# Editing a nanobody against a DUF1273 domain-containing protein

The target is a DUF1273 domain-containing protein from Oscillospiraceae.

Target sequence: MREKTCCFTGHRVIPARSLPALAKELEQTLRRLIGAGVRYFGAGGALGFDTLAAETVLRLKGEYPGIRLILVLPCRDQTRGWREADVRRYRDILSRADKVVYTAERYSPGCMHRRNRHLVENSSVCVAYCTRETGGSAYTAQYARQRGLRLVLLGAGERPPSCAGGPSSL

Starting nanobody binder, numbered sequentially along the chain: QVQLQESGGGLVQAGGSLRLSCVASGRYSGDLIMVWFRQAPGKERKFVAAIPDEEGLYAESVKGRFTISRDNAKNTVHLQMNSLKPEDTAVYYCHSFHDYTDTEYWGKGTQVTVSS

Structure prediction before any mutation:
């Protein structure tokens, strides 16, 4: 149900110095959303923020057994070329997800964007880790805002004022 | 390594039209999501338009006047700018990124000047 669904978008690399604060902020955010009735959490399977978000949802299922992790994956070969440790982490998440959707069978140009569009269009809230006004995470966050989703921005101390929050003033 | 080249800028009177183009070249350039930004003198760069798939995404200030399109065979994105206003005067930049990395690319820009 779209009204009870949250999706995630964010950078594929999280600086080590940022990770503890980001993880805490993310968990607090998810607890508030669960309290407000969000039950389904859609994640894209990418490295970085997607992985952190999926793992956080899976941990929270211990306290909130009614919540669900939905993986929306761009293709079946998403992990091609990843380091072994990253593939193991991905497979663990995959094995513990409540539902897996593949938007394509194989990688093709634009498949990550099509996956992101699927996530946004099936959600009412987007939780974003976006530290720049440009690039893929900023683009997806802007798309979510234009589609009418509630946008929750994480990493305030790292984020420029105008990231996905609208055009820069001045 | 990706390279972006803008073209089509120039001087035009208010109410006129211009068509900008951005050609992408280099390794994996067929995978790019391509975006237009503009920067007026003394201002920050601002989003103008993008076409990530078949549907264009526009800033409110240009909606209904600008149309973005993509020619995938030529790795080219076009920005048709109609009903131009003096406040559209800016350097227009082509920006791009792959949907699977955080890496970003920028062109050198093309000047658009709209006289009243």
């Amino acid at each position: 149900m779209r009204e009870k669904t949250c999706c995630f978008t964010g950078h594929r690399v999280i600086p080590a110095r940022s990770l503890p604060a980001l993880a805490k902020e993310l968990e607090q955010t998810l607890r508030r959303l669960i309290g407000a009735g969000v039950r389904y959490f859609g994640a894209g399977g990418a490295l970085g923020f997607d992985t952190l978000a999926a793992e956080t949802v899976l941990r929270l299922k211990g306290e909130y057994p009614g919540i669900r992790l939905i993986l929306v994956l761009p293709c079946r070969d998403q992990t091609r070329g990843w380091r072994e440790a990253d593939v193991r982490r991905y497979r663990d998440i995959l094995s513990r997800a409540d539902k897996v959707v593949y938007t394509a069978e194989r990688y093709s140009p634009g498949c990550m964007h099509r996956r992101n569009r699927h996530l946004v269009e099936n959600s009412s809230v987007c939780v974003a880790y976006c530290t720049r006004e440009t690039g893929g995470s900023a683009y997806t966050a802007q798309y979510a805002r234009q589609r009418g989703l509630r946008l929750v921005l994480l990493g305030a101390g790292e984020r420029p004022p105008s990231c996905a929050g609208g055009p820069s003033s001045l | 390594q990706v390279q972006l080249q803008e073209s089509g800028g120039g001087l035009v009177q208010a109410g006129g039209s211009l068509r900008l183009s951005c050609v992408a070249s280099g390794r994996y350039s067929g995978d790019l999501i391509m975006v237009w930004f503009r920067q007026a003198p003394g201002k920050e760069r601002k989003f103008v338009a993008a076409i990530p798939d078949e549907e264009g995404l526009y800033a409110e200030s240009v909606k209904g006047r600008f149309t973005i399109s993509r020619d995938n065979a030529k790795n080219t994105v076009h920005l048709q700018m109609n009903s131009l206003k003096p406040e559209d005067t800016a350097v227009y930049y082509c920006h791009s990124f792959h949907d699977y990395t955080d890496t970003e690319y920028w062109g050198k820009g093309t000047q658009v000047t709209v006289s009243s």

All structures and binding effects described here were computed, and none was measured.

## 1. L57R/F97Y

Variant L57R/F97Y showed a predicted loss in affinity. In the starting binder, Leu57 of CDR2 lay against the target's Tyr139 and Gln146, and Phe97 of CDR3 covered its Gly135, Gly136 and Tyr139. Both edits added polarity to close-fitting contacts, but the variant could not be placed reliably on the target, and neither edit could be singled out.

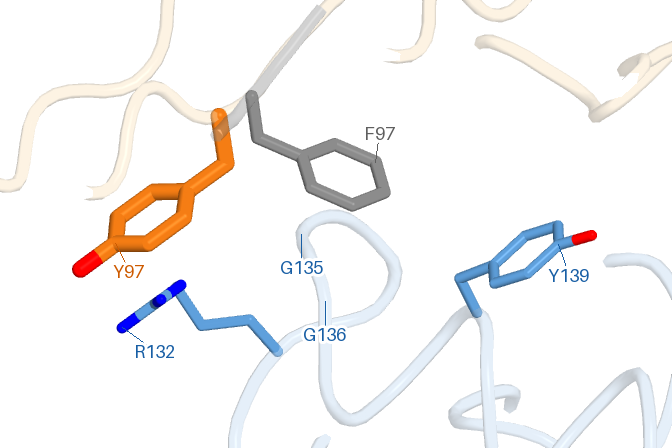
F97Y, laid onto the parent's pose near target Gly135, Gly136 and Tyr139, with the old side chain gray, the new one orange and target residues blue. These views use one predicted model apiece and draw its polar contacts as dashes; the discussion ignores those that don't recur across predictions.

## 2. D99E

With D99E, the binder was predicted to bind about as before. Asp99, in CDR3, hydrogen-bonded to the backbone of the target's Met112 and His113. The longer glutamate kept those bonds and also reached the backbone of target Gly110. Elsewhere, binder Asp102 gained a salt bridge to target Arg132 but lost its bond to the Arg12 backbone, so gains and losses may have cancelled. Asp99 stayed.

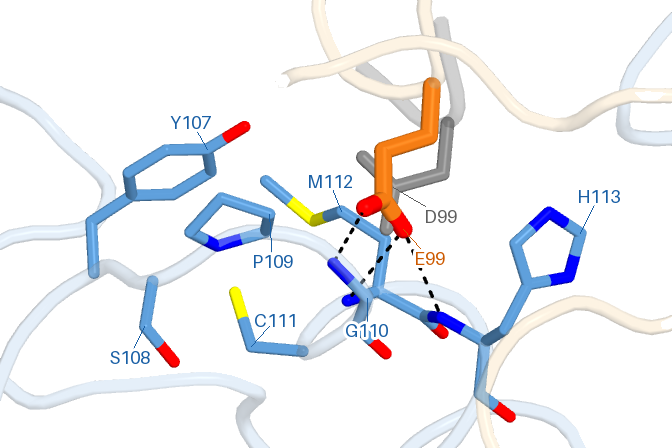
D99E beside target Gly110, Met112 and His113.

## 3. D53H/F97D

For D53H/F97D, the computed verdict was unfavorable. Binder Asp53, in CDR2, had formed a salt bridge with target Arg117, which histidine cannot reproduce. Aspartate at 97 put a charge where a ring had covered the target's Gly135 and Gly136. Either could have been costly, and no dependable pose emerged to distinguish them.

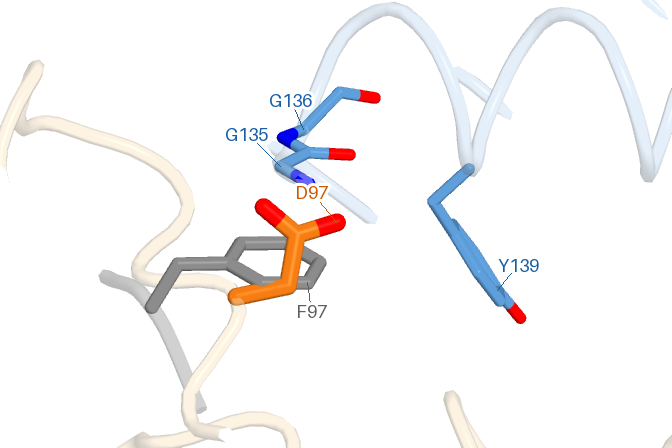
F97D, laid onto the parent's pose near target Gly135, Gly136 and Tyr139.

## 4. P52K

Under P52K, predicted affinity went down. The binder's Pro52, in CDR2, had rested against the rings of target His113 and Tyr139. The variant's placement was uncertain, but a flexible, positive lysine plausibly suited this spot poorly, with the target's Arg117 nearby.

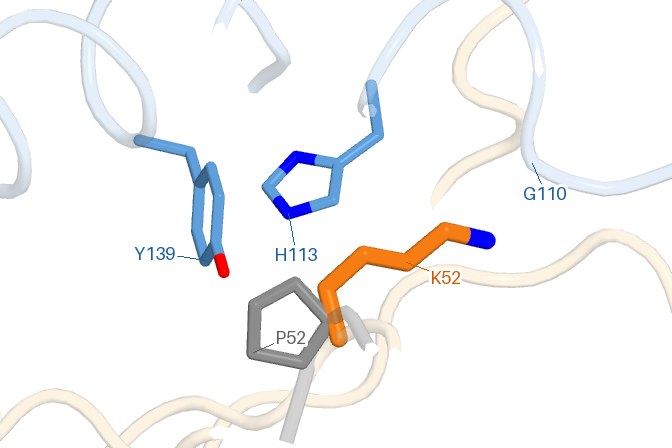
P52K near target Gly110, His113 and Tyr139.

## 5. D99L

Once D99L was made, the binder was expected to grip far more tightly than the parent sequence. Leucine gave up aspartate's bonds to the backbone of target Met112 and His113, instead nestling against those residues and Gly136. Its main chain still bonded to target Arg12, and binder Ile33 and Val35 gained contact with target Tyr139.

Burying a carboxylate means stripping away its water, a cost that hydrogen bonds may not repay. Leucine probably filled the site without that penalty. D99L was carried forward.

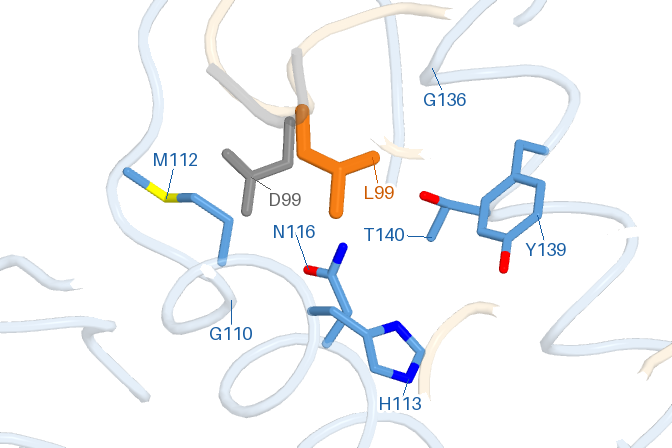
D99L among target Met112, His113, Asn116 and Gly136.

## 6. D31R

The predicted effect of D31R was a large reduction in binding. Binder Asp31, in CDR1, had hydrogen-bonded to target Tyr107 and touched both it and Pro109. Arginine reverses the charge, adds bulk and cannot accept a hydrogen bond as aspartate does. Any of these might have mattered, but the model gave no trustworthy pose to inspect.

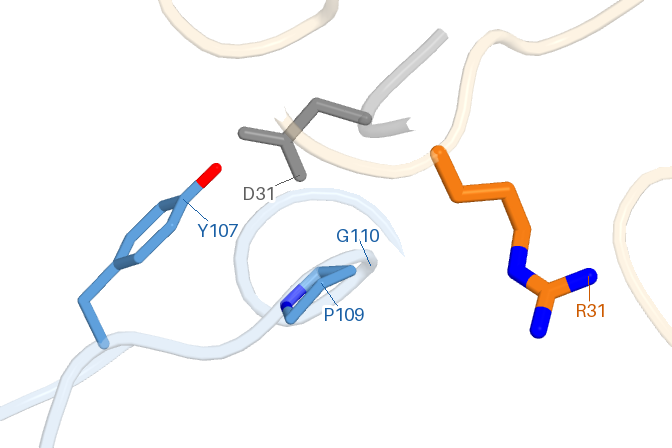
D31R near target Tyr107, Pro109 and Gly110.

## 7. L99E/D102G

Variant L99E/D102G suffered a large loss in computed affinity and had no reliable pose. It returned a charge to the site beside target Met112 and His113. It also removed the binder's Asp102 side chain, in CDR3, which had bonded to the backbone of target Arg12 and Val13. Glutamate at 99 had earlier only matched aspartate, so losing leucine could explain much of the drop, although the glycine's share remained unknown.

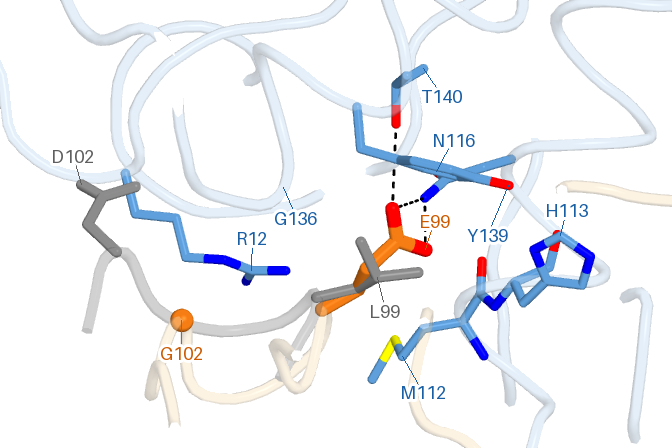
L99E/D102G with target Arg12, Met112, His113 and Gly136.

## 8. P52Y

With P52Y, the binder was predicted to bind far more avidly. Tyrosine kept proline's contact with target His113, gave up Tyr139, and reached the backbone of Gly110 with a hydrogen bond. A ring tipped with a hydroxyl seemed well suited to this mixed surface.

Other contacts shifted too. Binder Phe37 and Phe47, in the framework, met target Glu133 and Gln142 respectively, and the backbone of binder Gly56 bonded to target Gln146. Binder Glu44 no longer sat near the like-charged target Glu133. P52Y joined D99L in the parent sequence.

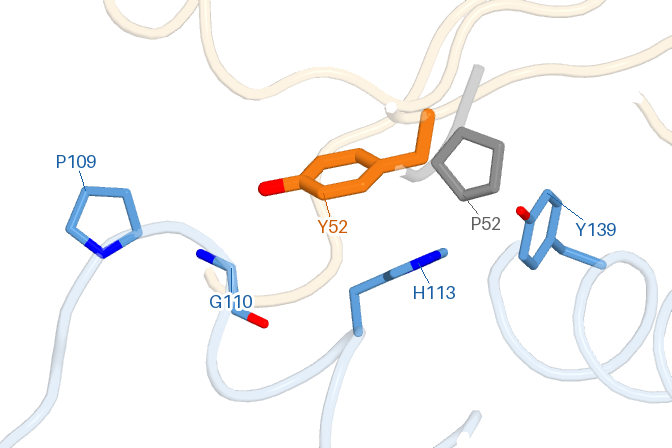
P52Y beside target Pro109, Gly110, His113 and Tyr139.

## 9. G30D/Y100P

The modelled verdict on G30D/Y100P was favorable. Binder position 30, in CDR1, made no lasting target contact before or after. In CDR3, Pro100 kept tyrosine's contacts with target Tyr107 and Met112 and added a backbone hydrogen bond to Arg12. Binder Ile33 gained contact with target His113, while Phe97 lost contact with target Tyr139.

Proline may have stiffened the loop in a useful shape, but neither edit was tested alone. Both entered the parent sequence.

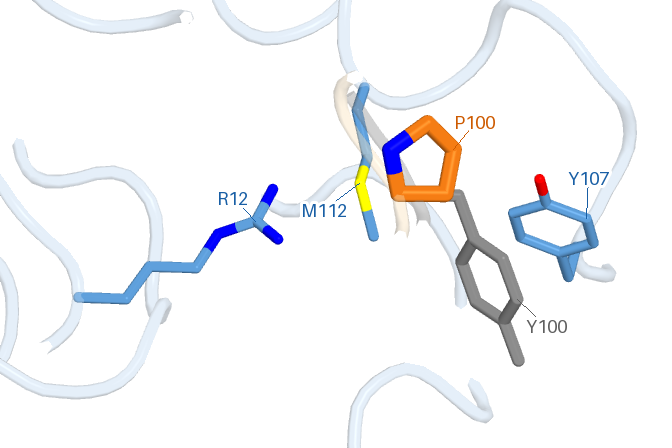
Y100P beside target Arg12, Tyr107 and Met112.

## 10. Y52G

Under Y52G, computed affinity fell. Binder Tyr52 had lain against target Gly110 and His113, whereas glycine only grazed His113 and Tyr139. The backbone bonds from binder Gly56 and Tyr58 to target Gln146 and Gln142 also disappeared. New CDR1 contacts did not compensate, suggesting that the ring both filled space and helped seat CDR2.

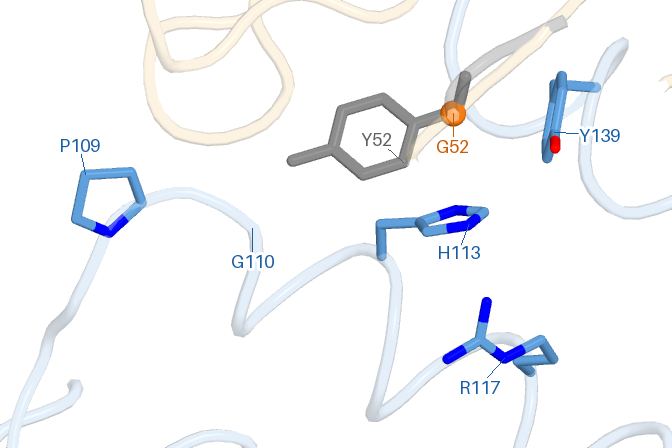
Y52G near target Gly110, His113 and Tyr139.

## 11. E55L

Once E55L was made, the binder was expected to hold the target more loosely than the parent sequence did. Binder Glu55, in CDR2, had formed a salt bridge with target Arg147. Leucine instead leaned against the target's Arg117 and Tyr143. Between these arginines, a negative charge was apparently worth more than added nonpolar contact.

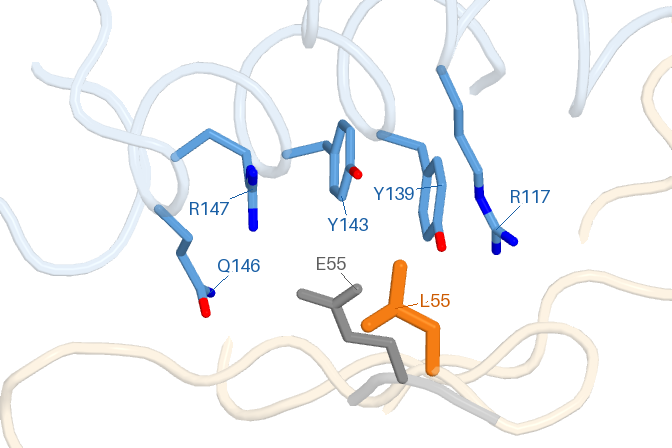
E55L near target Arg117, Tyr143 and Arg147.

## 12. L99V

L99V reduced predicted binding relative to the parent sequence. Valine kept the main-chain bond to target Arg12 and the contact with Met112, but no longer reached His113. Binder Ile33 also lost touch with that histidine, and the backbone bonds of binder Gly56 and Tyr58 were lost. Being nonpolar was evidently not enough here: leucine's extra length probably mattered too.

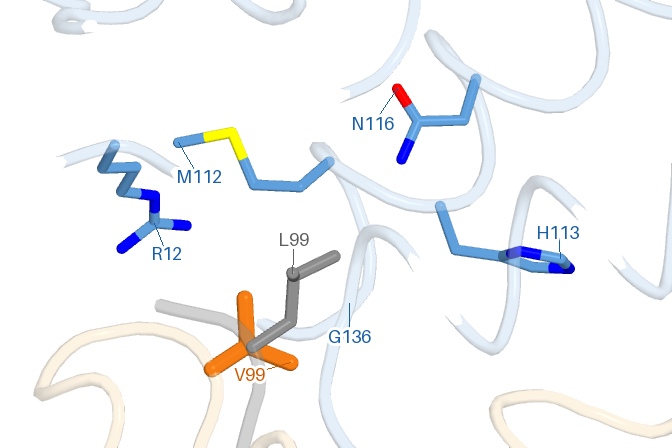
L99V among target Arg12, Met112 and His113.

## 13. G56S/L99Q

Variant G56S/L99Q came with a predicted loss in affinity. In CDR2, Ser56 lacked glycine's backbone bond to target Gln146. Gln99 still touched target Met112 but exchanged leucine's snug contact with His113 for a bond to its backbone. Binder Asp53 and Glu55 lost their salt bridges, although Glu55 found new hydrogen bonds. The result fitted a preference for leucine at 99, but the serine could also have been responsible.

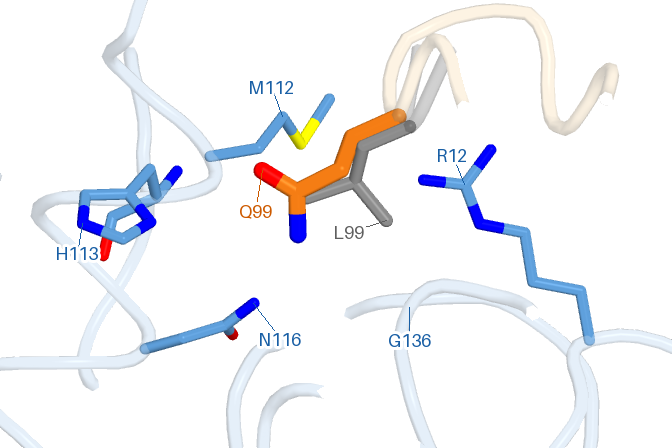
L99Q among target Arg12, Met112 and His113.

## 14. D102E

With D102E, modelled binding stayed about the same. In this parent sequence, binder Asp102 only brushed the target's Arg12 and Arg132. The longer glutamate reached Arg12 and formed a salt bridge, while binder Ile33 and Phe97 lost contact with target His113 and Gly136 respectively. Those losses may have offset the new ion pair. Asp102 was retained.

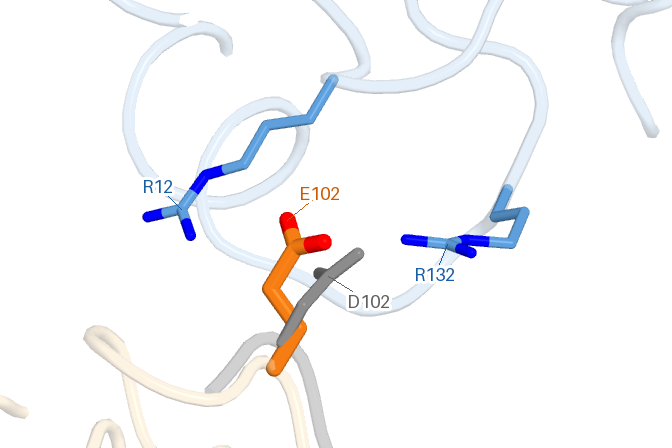
D102E near target Arg12 and Arg132.

## 15. Y52F

For Y52F, the predicted verdict was unfavorable. Phenylalanine kept tyrosine's contacts with target Gly110 and His113 and added Arg114 and Arg117, though binder Tyr58 lost its backbone bond to target Gln142. The edit removed only a hydroxyl, so that group appeared to matter. Its bond to the target's Gly110, seen when tyrosine first arrived, was not evident in this parent sequence, so the contacts did not fully explain why.

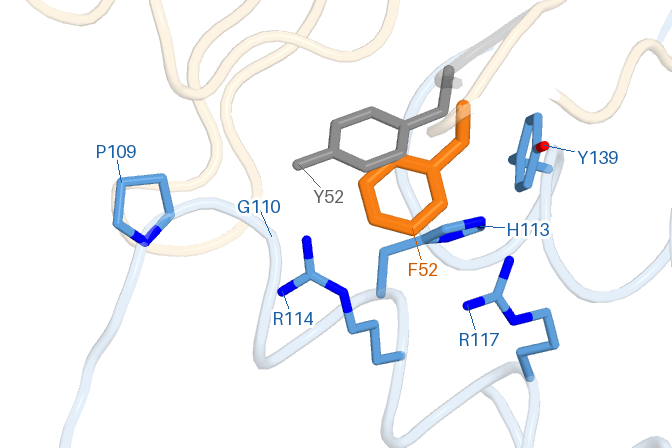
Y52F beside target Gly110, His113, Arg114 and Arg117.

## 16. F97H

Under F97H, predicted affinity declined. Binder Phe97 had covered target Gly135 and Gly136, but histidine touched only Gly135. Binder Pro100 also lost contact with target Met112. Glycines leave their backbone accessible to a closely fitting side chain, and the polar imidazole may have been a poorer match for that surface.

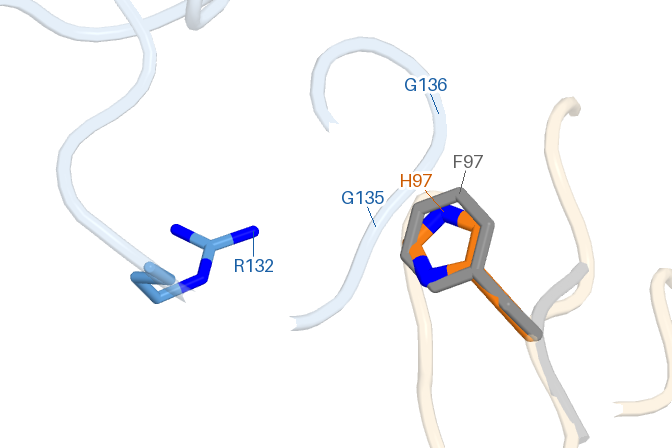
F97H beside target Gly135 and Gly136.

## 17. F97T

Once F97T was made, the binder was expected to grip about as tightly as the parent sequence. Like histidine, threonine touched only target Gly135, so losing Gly136 could not by itself explain histidine's result. Here binder Asp102 gained a salt bridge to target Arg132 and a bond to the Gly136 backbone. The smaller side chain may have left room for this compensation. Phe97 was kept.

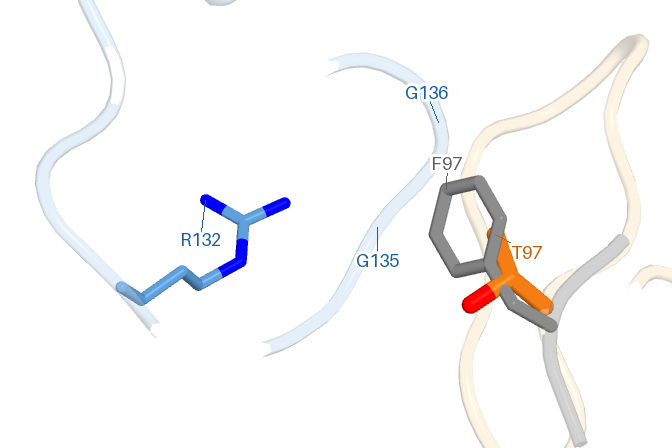
F97T beside target Gly135 and Gly136.

## What the target wants from a binder

The best design was variant 9, carrying G30D/P52Y/D99L/Y100P. It had a confidently modelled interface and was predicted to bind far better than the start.

Final sequence: QVQLQESGGGLVQAGGSLRLSCVASGRYSDDLIMVWFRQAPGKERKFVAAIYDEEGLYAESVKGRFTISRDNAKNTVHLQMNSLKPEDTAVYYCHSFHLPTDTEYWGKGTQVTVSS

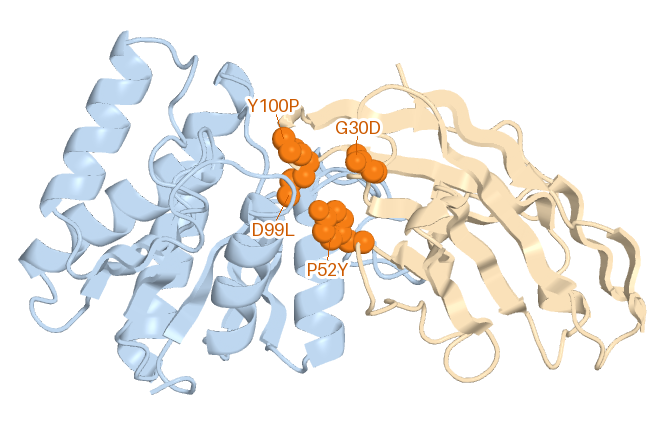
The final complex, with the target pale blue, the binder pale orange and side chains that differ from the start as orange spheres.

The predictions most clearly favored two binder residues flanking the target's His113. Position 99 did best with leucine, nonpolar and long enough to meet both Met112 and His113. Position 52 did best with tyrosine, whose ring and hydroxyl both appeared useful. Binder Pro100 beside target Tyr107 and Met112 was favored too, though only as a pair with Asp30.

The models also favored a negative charge at binder position 55, facing target Arg147. Binder Asp53 paired similarly with target Arg117, and binder Leu57 lay against target Tyr139 and Tyr143, but neither was edited alone. The backbone of binder Gly56 and Tyr58 bonded to target Gln146 and Gln142, while framework Phe37 and Trp106 met target Thr134. There was some freedom at binder position 97, which accepted phenylalanine or threonine, and at 102, which accepted either acid.

The predictions argued against arginine at binder position 31; lysine, glycine or phenylalanine at 52; leucine at 55; histidine at 97; and an acid or the shorter valine at 99. An added salt bridge or a broader contact did not by itself improve predicted binding, so each edit was best judged together with what it displaced elsewhere.